Designing an antibody Fv against a bacterial DUF2384 protein

The target was a bacterial DUF2384 domain-containing protein, possibly just one domain of it.

Target sequence: MDFNPHIMRDIFDKAAALHNGDKDKASEWMTSPNADFNGYAPLNICKPYEGAVKVDQYLTHKLAQKNNR

The binder was an antibody Fv, with heavy-chain (HC) and light-chain (LC) variable domains numbered sequentially along each chain.

Starting design: VH: QVQLVQSGGEVKKPGASVKVSCKASGYTFTNSLISWVRQAPGQGLEWMGWIITNNGNTNYEQKFQGRVTMTTDTSTGTAYMELRSLTSDDTAVYYCARYLYFLIDGELFLSDVVWGQGTTVTVSS VL: DIQLTQSPDSLAVSLGERATINCKSSQSLYSSKFGANRLAWYQQKPGQPPKLLIYWADIRDSGVPDRFSGSGSGTDFTLTISSLQAEDVAVYYCQQYNGDSFTFGGGTKVDIK

A model of the two together, with the target as the first chain:
Amino acid sequence: MDFNPHIMRDIFDKAAALHNGDKDKASEWMTSPNADFNGYAPLNICKPYEGAVKVDQYLTHKLAQKNNR
Amino acid sequence: QVQLVQSGGEVKKPGASVKVSCKASGYTFTNSLISWVRQAPGQGLEWMGWIITNNGNTNYEQKFQGRVTMTTDTSTGTAYMELRSLTSDDTAVYYCARYLYFLIDGELFLSDVVWGQGTTVTVSS
Amino acid sequence: DIQLTQSPDSLAVSLGERATINCKSSQSLYSSKFGANRLAWYQQKPGQPPKLLIYWADIRDSGVPDRFSGSGSGTDFTLTISSLQAEDVAVYYCQQYNGDSFTFGGGTKVDIK
Repeated sequence: MDFNPHIMRDIFDKAAALHNGDKDKASEWMTSPNADFNGYAPLNICKPYEGAVKVDQYLTHKLAQKNNR
Repeated sequence: QVQLVQSGGEVKKPGASVKVSCKASGYTFTNSLISWVRQAPGQGLEWMGWIITNNGNTNYEQKFQGRVTMTTDTSTGTAYMELRSLTSDDTAVYYCARYLYFLIDGELFLSDVVWGQGTTVTVSS
Repeated sequence: DIQLTQSPDSLAVSLGERATINCKSSQSLYSSKFGANRLAWYQQKPGQPPKLLIYWADIRDSGVPDRFSGSGSGTDFTLTISSLQAEDVAVYYCQQYNGDSFTFGGGTKVDIK
């Protein structure tokens, strides 16, 4: 299976948290090319479950960095 | 925080049209699907159609084909639903609902629904 | 068009007891691409818009109490309220979003016995 709705809900919630709860910015982040993902949009990385796990871990680390600043 | 505010209630005569607006505050309508749903007094929810804000594509329930038009104004963040040739059977509360959507290999993935407060349309002779 | 049939039309359940609502679809709602079913459950109280409870058949929306759970696959789905509370008196709707349409079931009214 290409996408998993359970992890995708978690990813979107973390992306929103990274954008101060702005779900529109989270949606744009998910669909925009990103240098940290070799120019792919994070959504495209999430296609296989292993990619979704990488995006989830990326967001977890980014949130930890934001909270420690 | 997206909030959807709908236009006020309306009283119409049979044969008239009604145009209900649905405005998202603080938001530009990117990656959104706006669904319109109505509910006659004492009845269930009835899906009327949706519109995708990015490209204006619509899909109408067969019952409403030819009588309904859904549009958006991205400059104001407002969606519209117009229903023509009204009859008393069109008396209902009309809701808009906004989903965030993503296309994944051409298939919709929907998240984060927000509902408007509803607009009462009364059609009486 | 995908038709949804809910049962029962109404039920009365004692406070603290289990309430079970069924939804049957005329076509499978399973998406092999997502490995999940495109079915949602909504709660609606008088004078209010619908409130999303469950999506993808079994995922609770944020802030929805644990007593609400969804289950089922393909054409047969169930909403369960494990311990009915006074504030759960409402009409419940299933909704499909498989394909291009977003049709609803006819609703199930839940009351306290």

The site included the target's N-terminal loop (M1 to F3) and helical residues in three stretches: P5 to A16, K23 to T31, and L43 with N44. All structures and binding effects were computed, not measured. Each mutant was compared with its parent, the best design up to that point.

1. Replacing F with D at HC position 102, in CDR-H3, was predicted to put the mutant behind the parent. The phenylalanine had rested against target F12, S27, T31 and L43, and the mutant could not be placed reliably. A short, charged side chain was probably a poor substitute on this largely nonpolar patch.

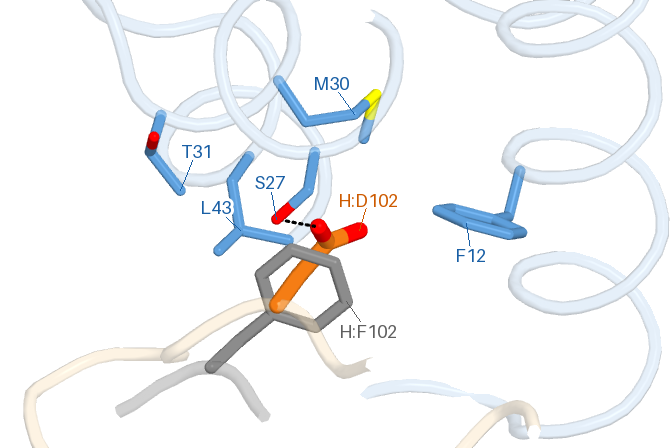
HC F to D at position 102 near target F12, S27, T31 and L43, with the old side chain gray, the new one orange and target residues blue. Each close-up shows one of several predicted models, with close polar atoms joined by dashes; some don't hold up in repeat predictions, and the text doesn't count them.

2. For Y to M at HC position 27, F to S at HC position 109 and R to K at LC position 60, predicted affinity was lower. In the parent, HC Y27 lay against target D24, HC F109 covered target P5 and M8, and LC R60 made a backbone hydrogen bond to target R9. Losing aromatic surface may have hurt, but no dependable pose emerged and the three effects could not be separated.

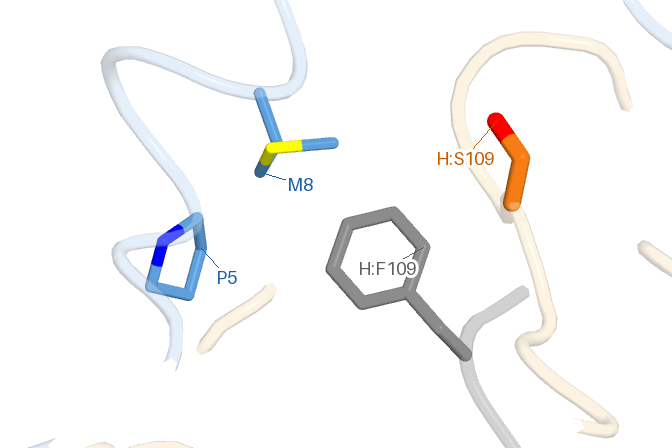
HC F to S at position 109, laid onto the parent's pose, near target P5 and M8.

3. K to H at LC position 33, in CDR-L1, reduced predicted binding. The lysine had formed a backbone-to-backbone hydrogen bond with target D2. Histidine could in principle do the same, and the mutant's pose was uncertain, so the contacts did not explain the loss.

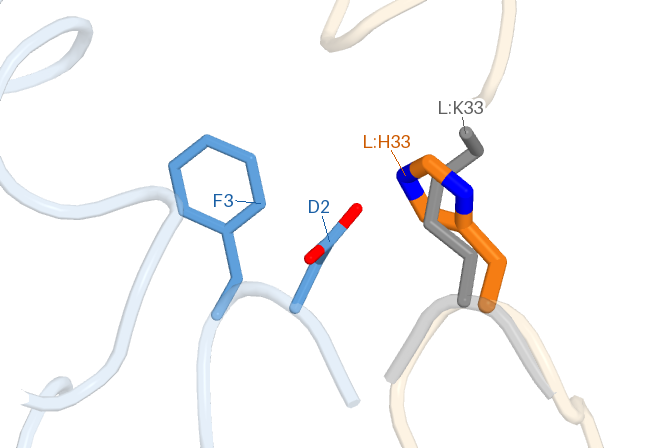
LC K to H at position 33 near target D2 and F3.

4. With D to E at HC position 112 and S to M at LC position 32, the computed verdict was weakened binding. HC D112, in CDR-H3, had formed a salt bridge with target K23, while LC S32 only grazed target M1. Although the negative charge was retained, no reliable pose was found, and neither replacement could be singled out.

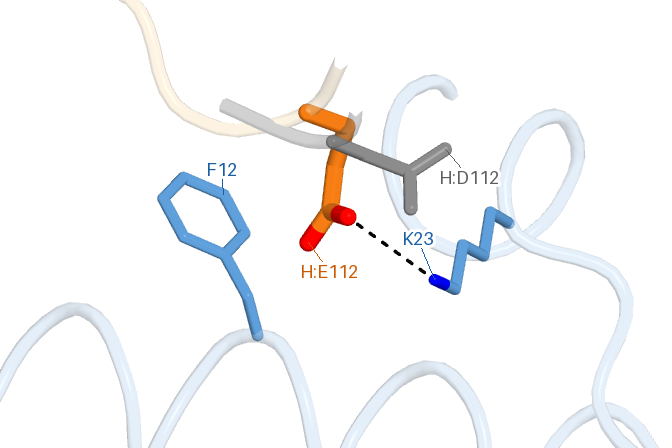
HC D to E at position 112 near target F12 and K23.

5. Following D to Y at HC position 112, the complex was predicted to be more stable. The tyrosine gave up the salt bridge but packed against target F12 and K23, hydrogen-bonding to D13 and to the backbone of F12 and D13. A large ring with a polar tip apparently outweighed both the ion pair and a lost hydrogen bond from HC N31 to target S27. This mutant became the parent.

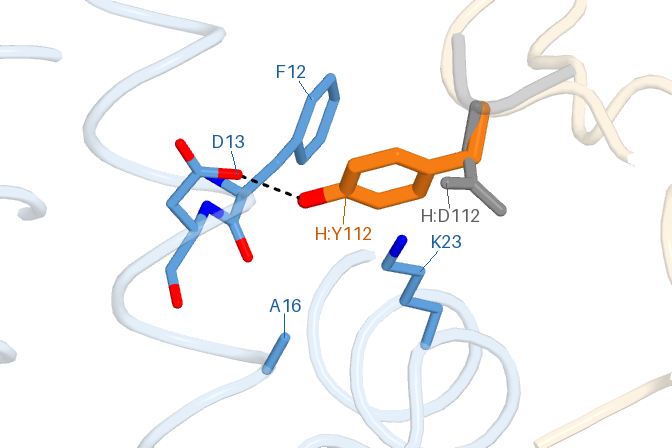
HC D to Y at position 112 near target F12, D13, A16 and K23.

6. The mutant with G to V at LC position 35 was expected to trail the parent. Glycine had brushed target M1, and valine merely brushed target F3. The backbone hydrogen bond from LC K33 to target D2 disappeared, suggesting that the branched residue disturbed CDR-L1 while adding little packing.

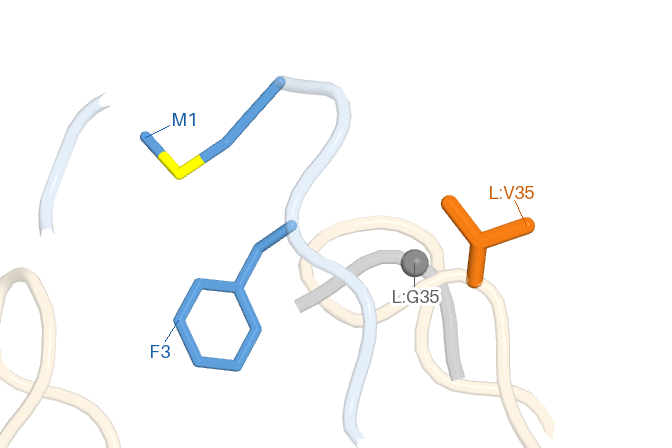
LC G to V at position 35 near target M1 and F3.

7. For Y to H at HC position 112, predicted affinity was far lower. Tyrosine's contacts with target F12, D13 and K23 gave way to an uncertain pose. Histidine is smaller and more polar, so it probably could not reproduce the combination of packing and hydrogen-bonding reach.

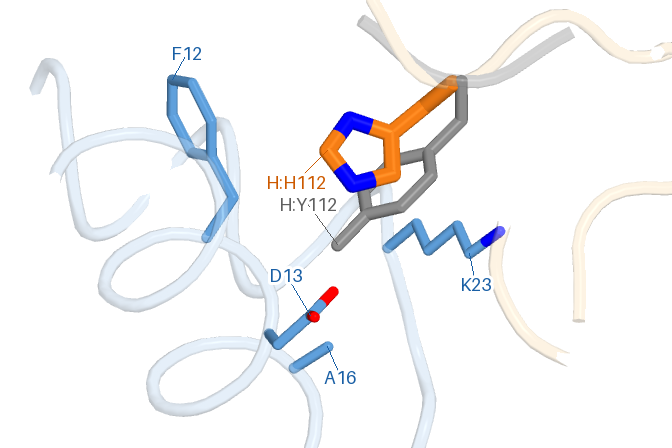
HC Y to H at position 112 near target F12, D13, A16 and K23.

8. I to Y at LC position 59, in CDR-L2, reduced modelled binding. Isoleucine had fitted against target P5, H6 and R9; tyrosine kept the last two and hydrogen-bonded to D10, but left P5. Despite gains elsewhere, including contacts with target R9, LC K33, A36 and D58 lost their contacts with target D2, P5 and H6, respectively. The larger ring may have nudged the LC away from the target's N-terminal end.

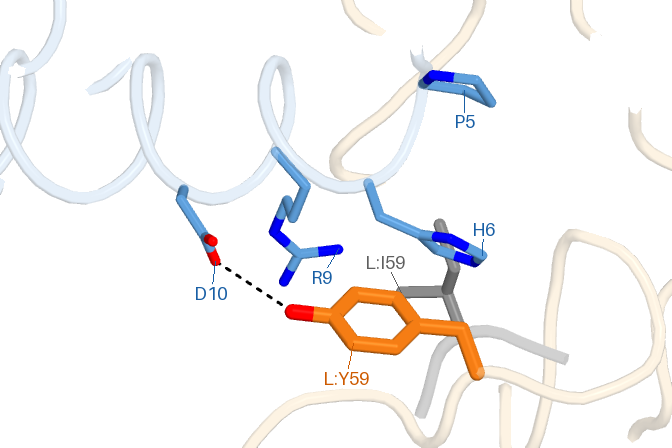
LC I to Y at position 59 near target P5, H6, R9 and D10.

9. With E to F at HC position 107 and F to Y at LC position 34, the prediction was improved binding. The CDR-H3 glutamate had made no lasting contact, whereas phenylalanine settled against target F3 and M8. LC position 34 touched target F3 both before and after, and neighboring contacts shifted. The new nonpolar packing was a plausible cause, although this pair did not isolate it. Both replacements were carried forward.

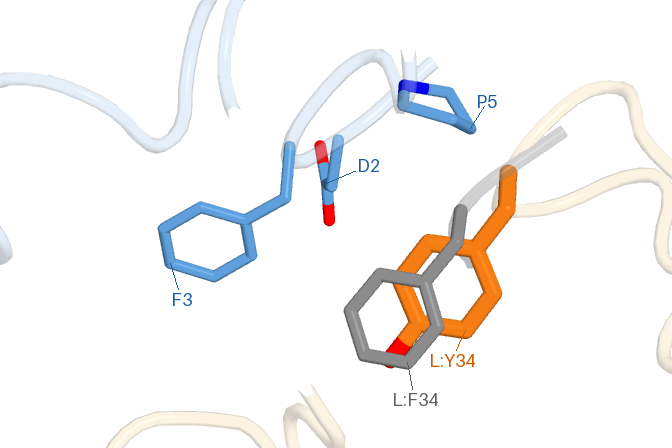
LC F to Y at position 34 near target D2, F3 and P5.

10. Following D to R at HC position 105, in CDR-H3, the complex was predicted to be about equally stable. Aspartate had touched target F3 and formed a salt bridge with K47, but sat near the like-charged D2. Arginine lost both charge interactions, packed against target F3 and N44, and hydrogen-bonded to N44. Gains and losses apparently balanced, and the parent stayed.

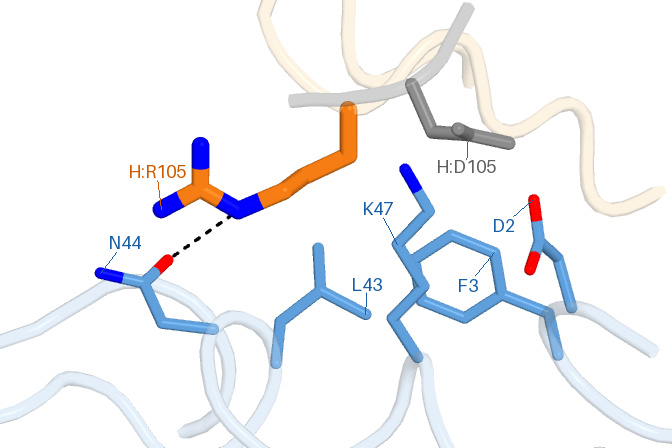
HC D to R at position 105 near target D2, F3, L43, N44 and K47.

11. Reverting Y to D at HC position 112 was predicted to leave the mutant far behind the parent. The salt bridge with target K23 returned, as did contacts from HC N31 and F102 to target S27. However, the packing against target F12 and the hydrogen bond to its backbone vanished, which suggested that these were worth more than the charge pairing.

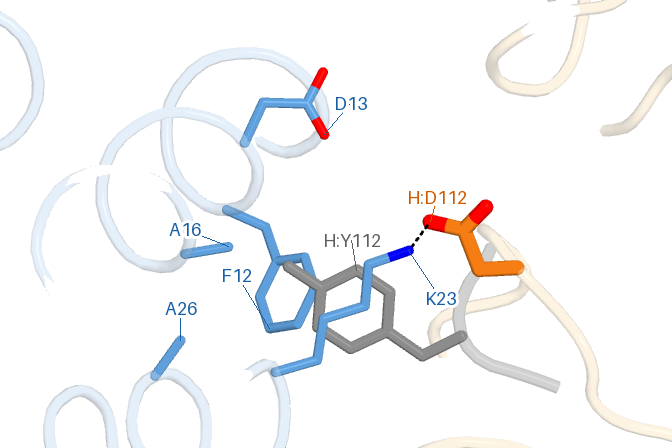
HC Y to D at position 112 near target F12, D13, A16, K23 and A26.

12. For D to Y at HC position 105, predicted affinity was higher. Tyrosine lay across target F3, L43 and N44, at the price of salt bridges from HC D105 to target K47 and from HC R98 to target D24. Arginine had also removed the repulsion with target D2 without a net benefit, so aromatic packing that reached L43 was the likelier explanation. This mutant became the parent.

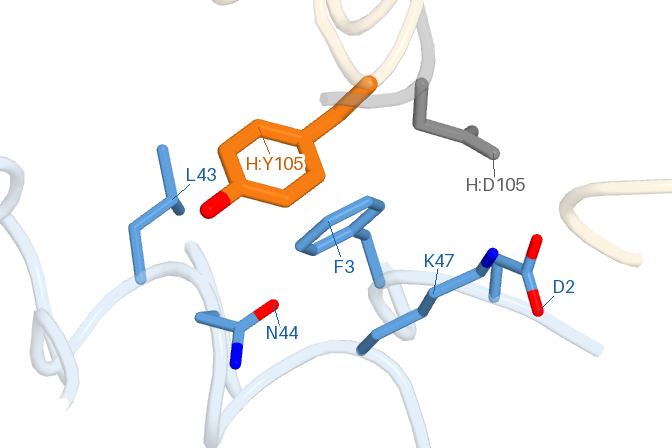
HC D to Y at position 105 near target D2, F3, L43, N44 and K47.

13. Together, I to L at LC position 59, G to P at LC position 99 and F to W at LC position 102 improved predicted binding. Leucine touched target P5, H6 and R9 just as isoleucine had, and the two CDR-L3 positions made no persistent target contact before or after. The contacts therefore left the gain unexplained. All three replacements were kept.

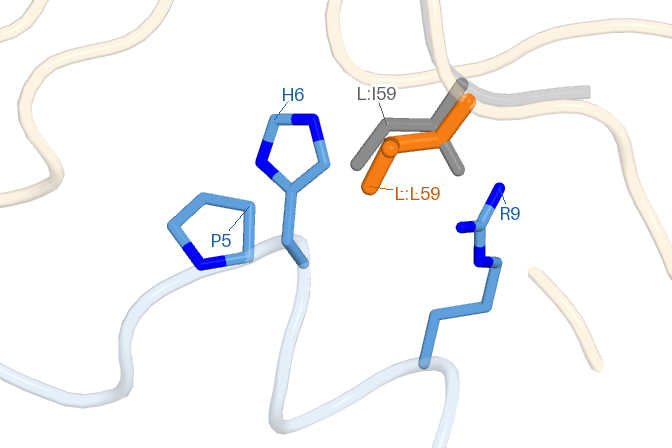
LC I to L at position 59 near target P5, H6 and R9.

14. With N to V at HC position 31, Y to R at HC position 112 and G to L at LC position 35, the computed verdict was greatly weakened binding. Arginine formed a salt bridge with target D13 but brought positive charge near K23 and abandoned F12 and A26. HC V31 lost a faint contact with target T31, while LC L35 packed against target M1. Earlier single mutants made the loss of tyrosine the main suspect, though the others may have contributed.

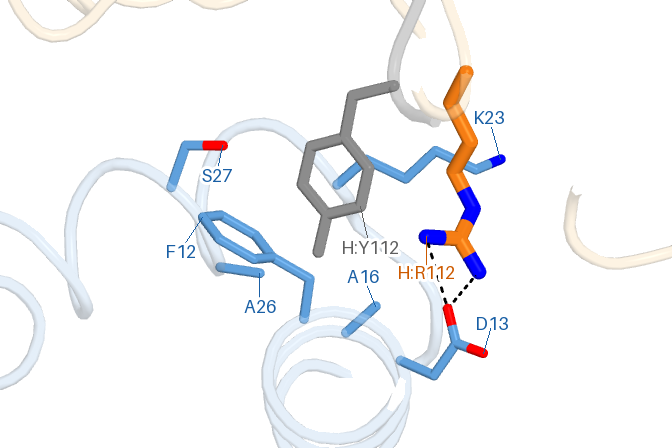
HC Y to R at position 112 near target F12, D13, K23 and A26.

15. Following F to G at HC position 107, the complex was predicted to be far less stable. The ring had by then been touching target F3, M8 and L43; glycine held none of them, and HC Y112 also slipped off target A26. This single replacement supported an important role for the ring's packing, although glycine may also have loosened the loop.

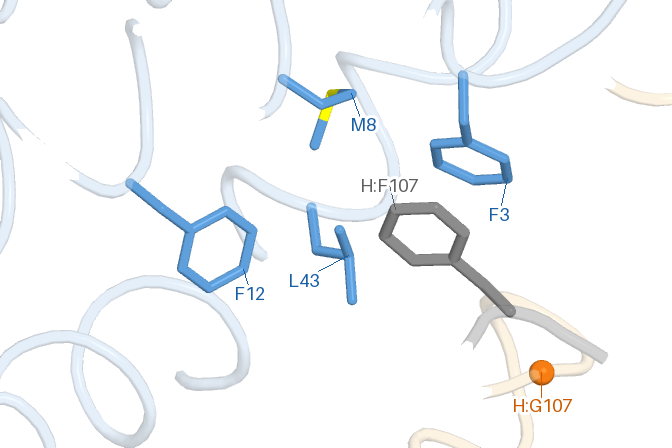
HC F to G at position 107 near target F3, M8, F12 and L43.

16. The mutant with Y to D at HC position 105 and L to I at LC position 59 was expected to fall behind the parent. Aspartate regained the salt bridge with target K47, but sat near D2 again and lost the packing on L43 and N44 and the hydrogen bond to N44. LC position 59 kept its partners. The result agreed with the earlier preference for HC Y105, without isolating leucine's contribution.

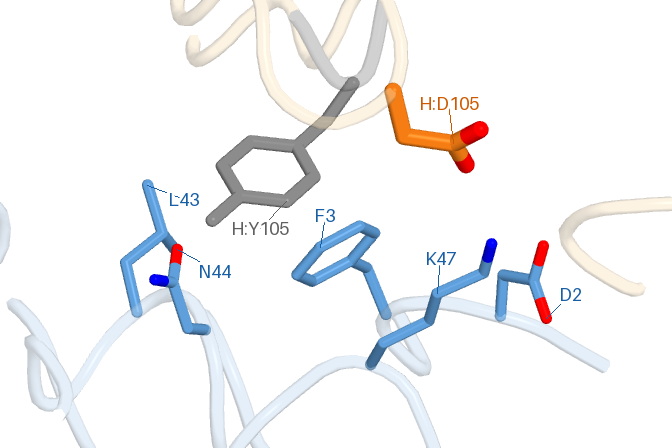
HC Y to D at position 105 near target D2, F3, L43, N44 and K47.

17. For F to Y at HC position 107, Y to T at LC position 55 and W to F at LC position 56, predicted affinity was similar. HC Y107 kept target F3, M8 and L43 and added F12. LC T55, in the framework, lost the contact with target R9, while LC F56 still met target P5. The replacements may have been individually neutral or may have offset each other, and the parent was retained.

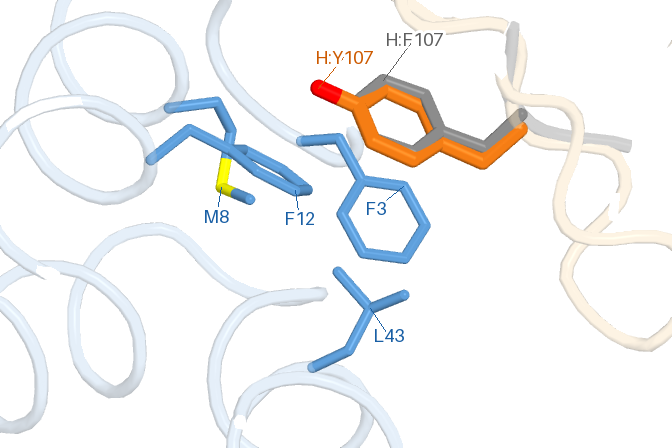
HC F to Y at position 107 near target F3, M8, F12 and L43.

The best design overall was mutant 13, which carried HC Y105, F107 and Y112 with LC Y34, L59, P99 and W102. It had a confidently modelled interface and was predicted to bind far better than the starting design.

Final design: VH: QVQLVQSGGEVKKPGASVKVSCKASGYTFTNSLISWVRQAPGQGLEWMGWIITNNGNTNYEQKFQGRVTMTTDTSTGTAYMELRSLTSDDTAVYYCARYLYFLIYGFLFLSYVVWGQGTTVTVSS VL: DIQLTQSPDSLAVSLGERATINCKSSQSLYSSKYGANRLAWYQQKPGQPPKLLIYWADLRDSGVPDRFSGSGSGTDFTLTISSLQAEDVAVYYCQQYNPDSWTFGGGTKVDIK

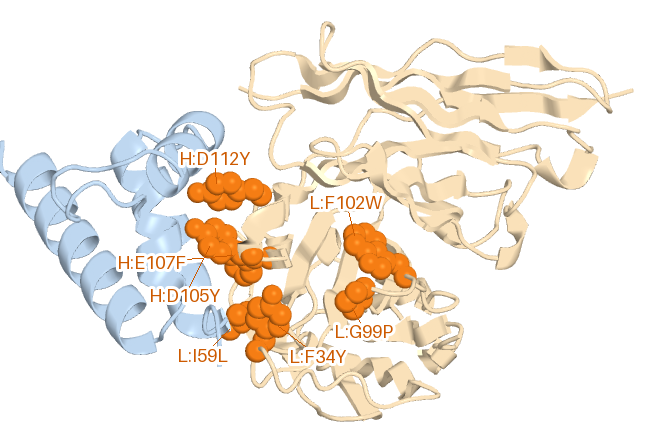
The final complex, with the target pale blue, the binder pale orange and side chains that differ from the start as orange spheres.

Overall, the predictions favored aromatic CDR-H3 side chains over the target's nonpolar surface. HC F102 covered target F12, T31 and L43, and HC F107 covered F3, M8 and L43, with tyrosine apparently tolerated at 107. Tyrosine was preferred at HC position 112, against target F12, K23 and A26, and at HC position 105, against target F3, L43 and N44; both combined packing with a hydrogen bond. HC F109 lay against target R9 and F12 but was never tested alone. On the LC, the predictions favored an aliphatic residue at position 59 against target P5, H6 and R9, and retaining K33, whose backbone bonded to target D2. They argued against aspartate at HC position 102, glycine at HC position 107, histidine at HC position 112, valine at LC position 35 and tyrosine at LC position 59, and against trading either HC tyrosine at 105 or 112 for a salt bridge.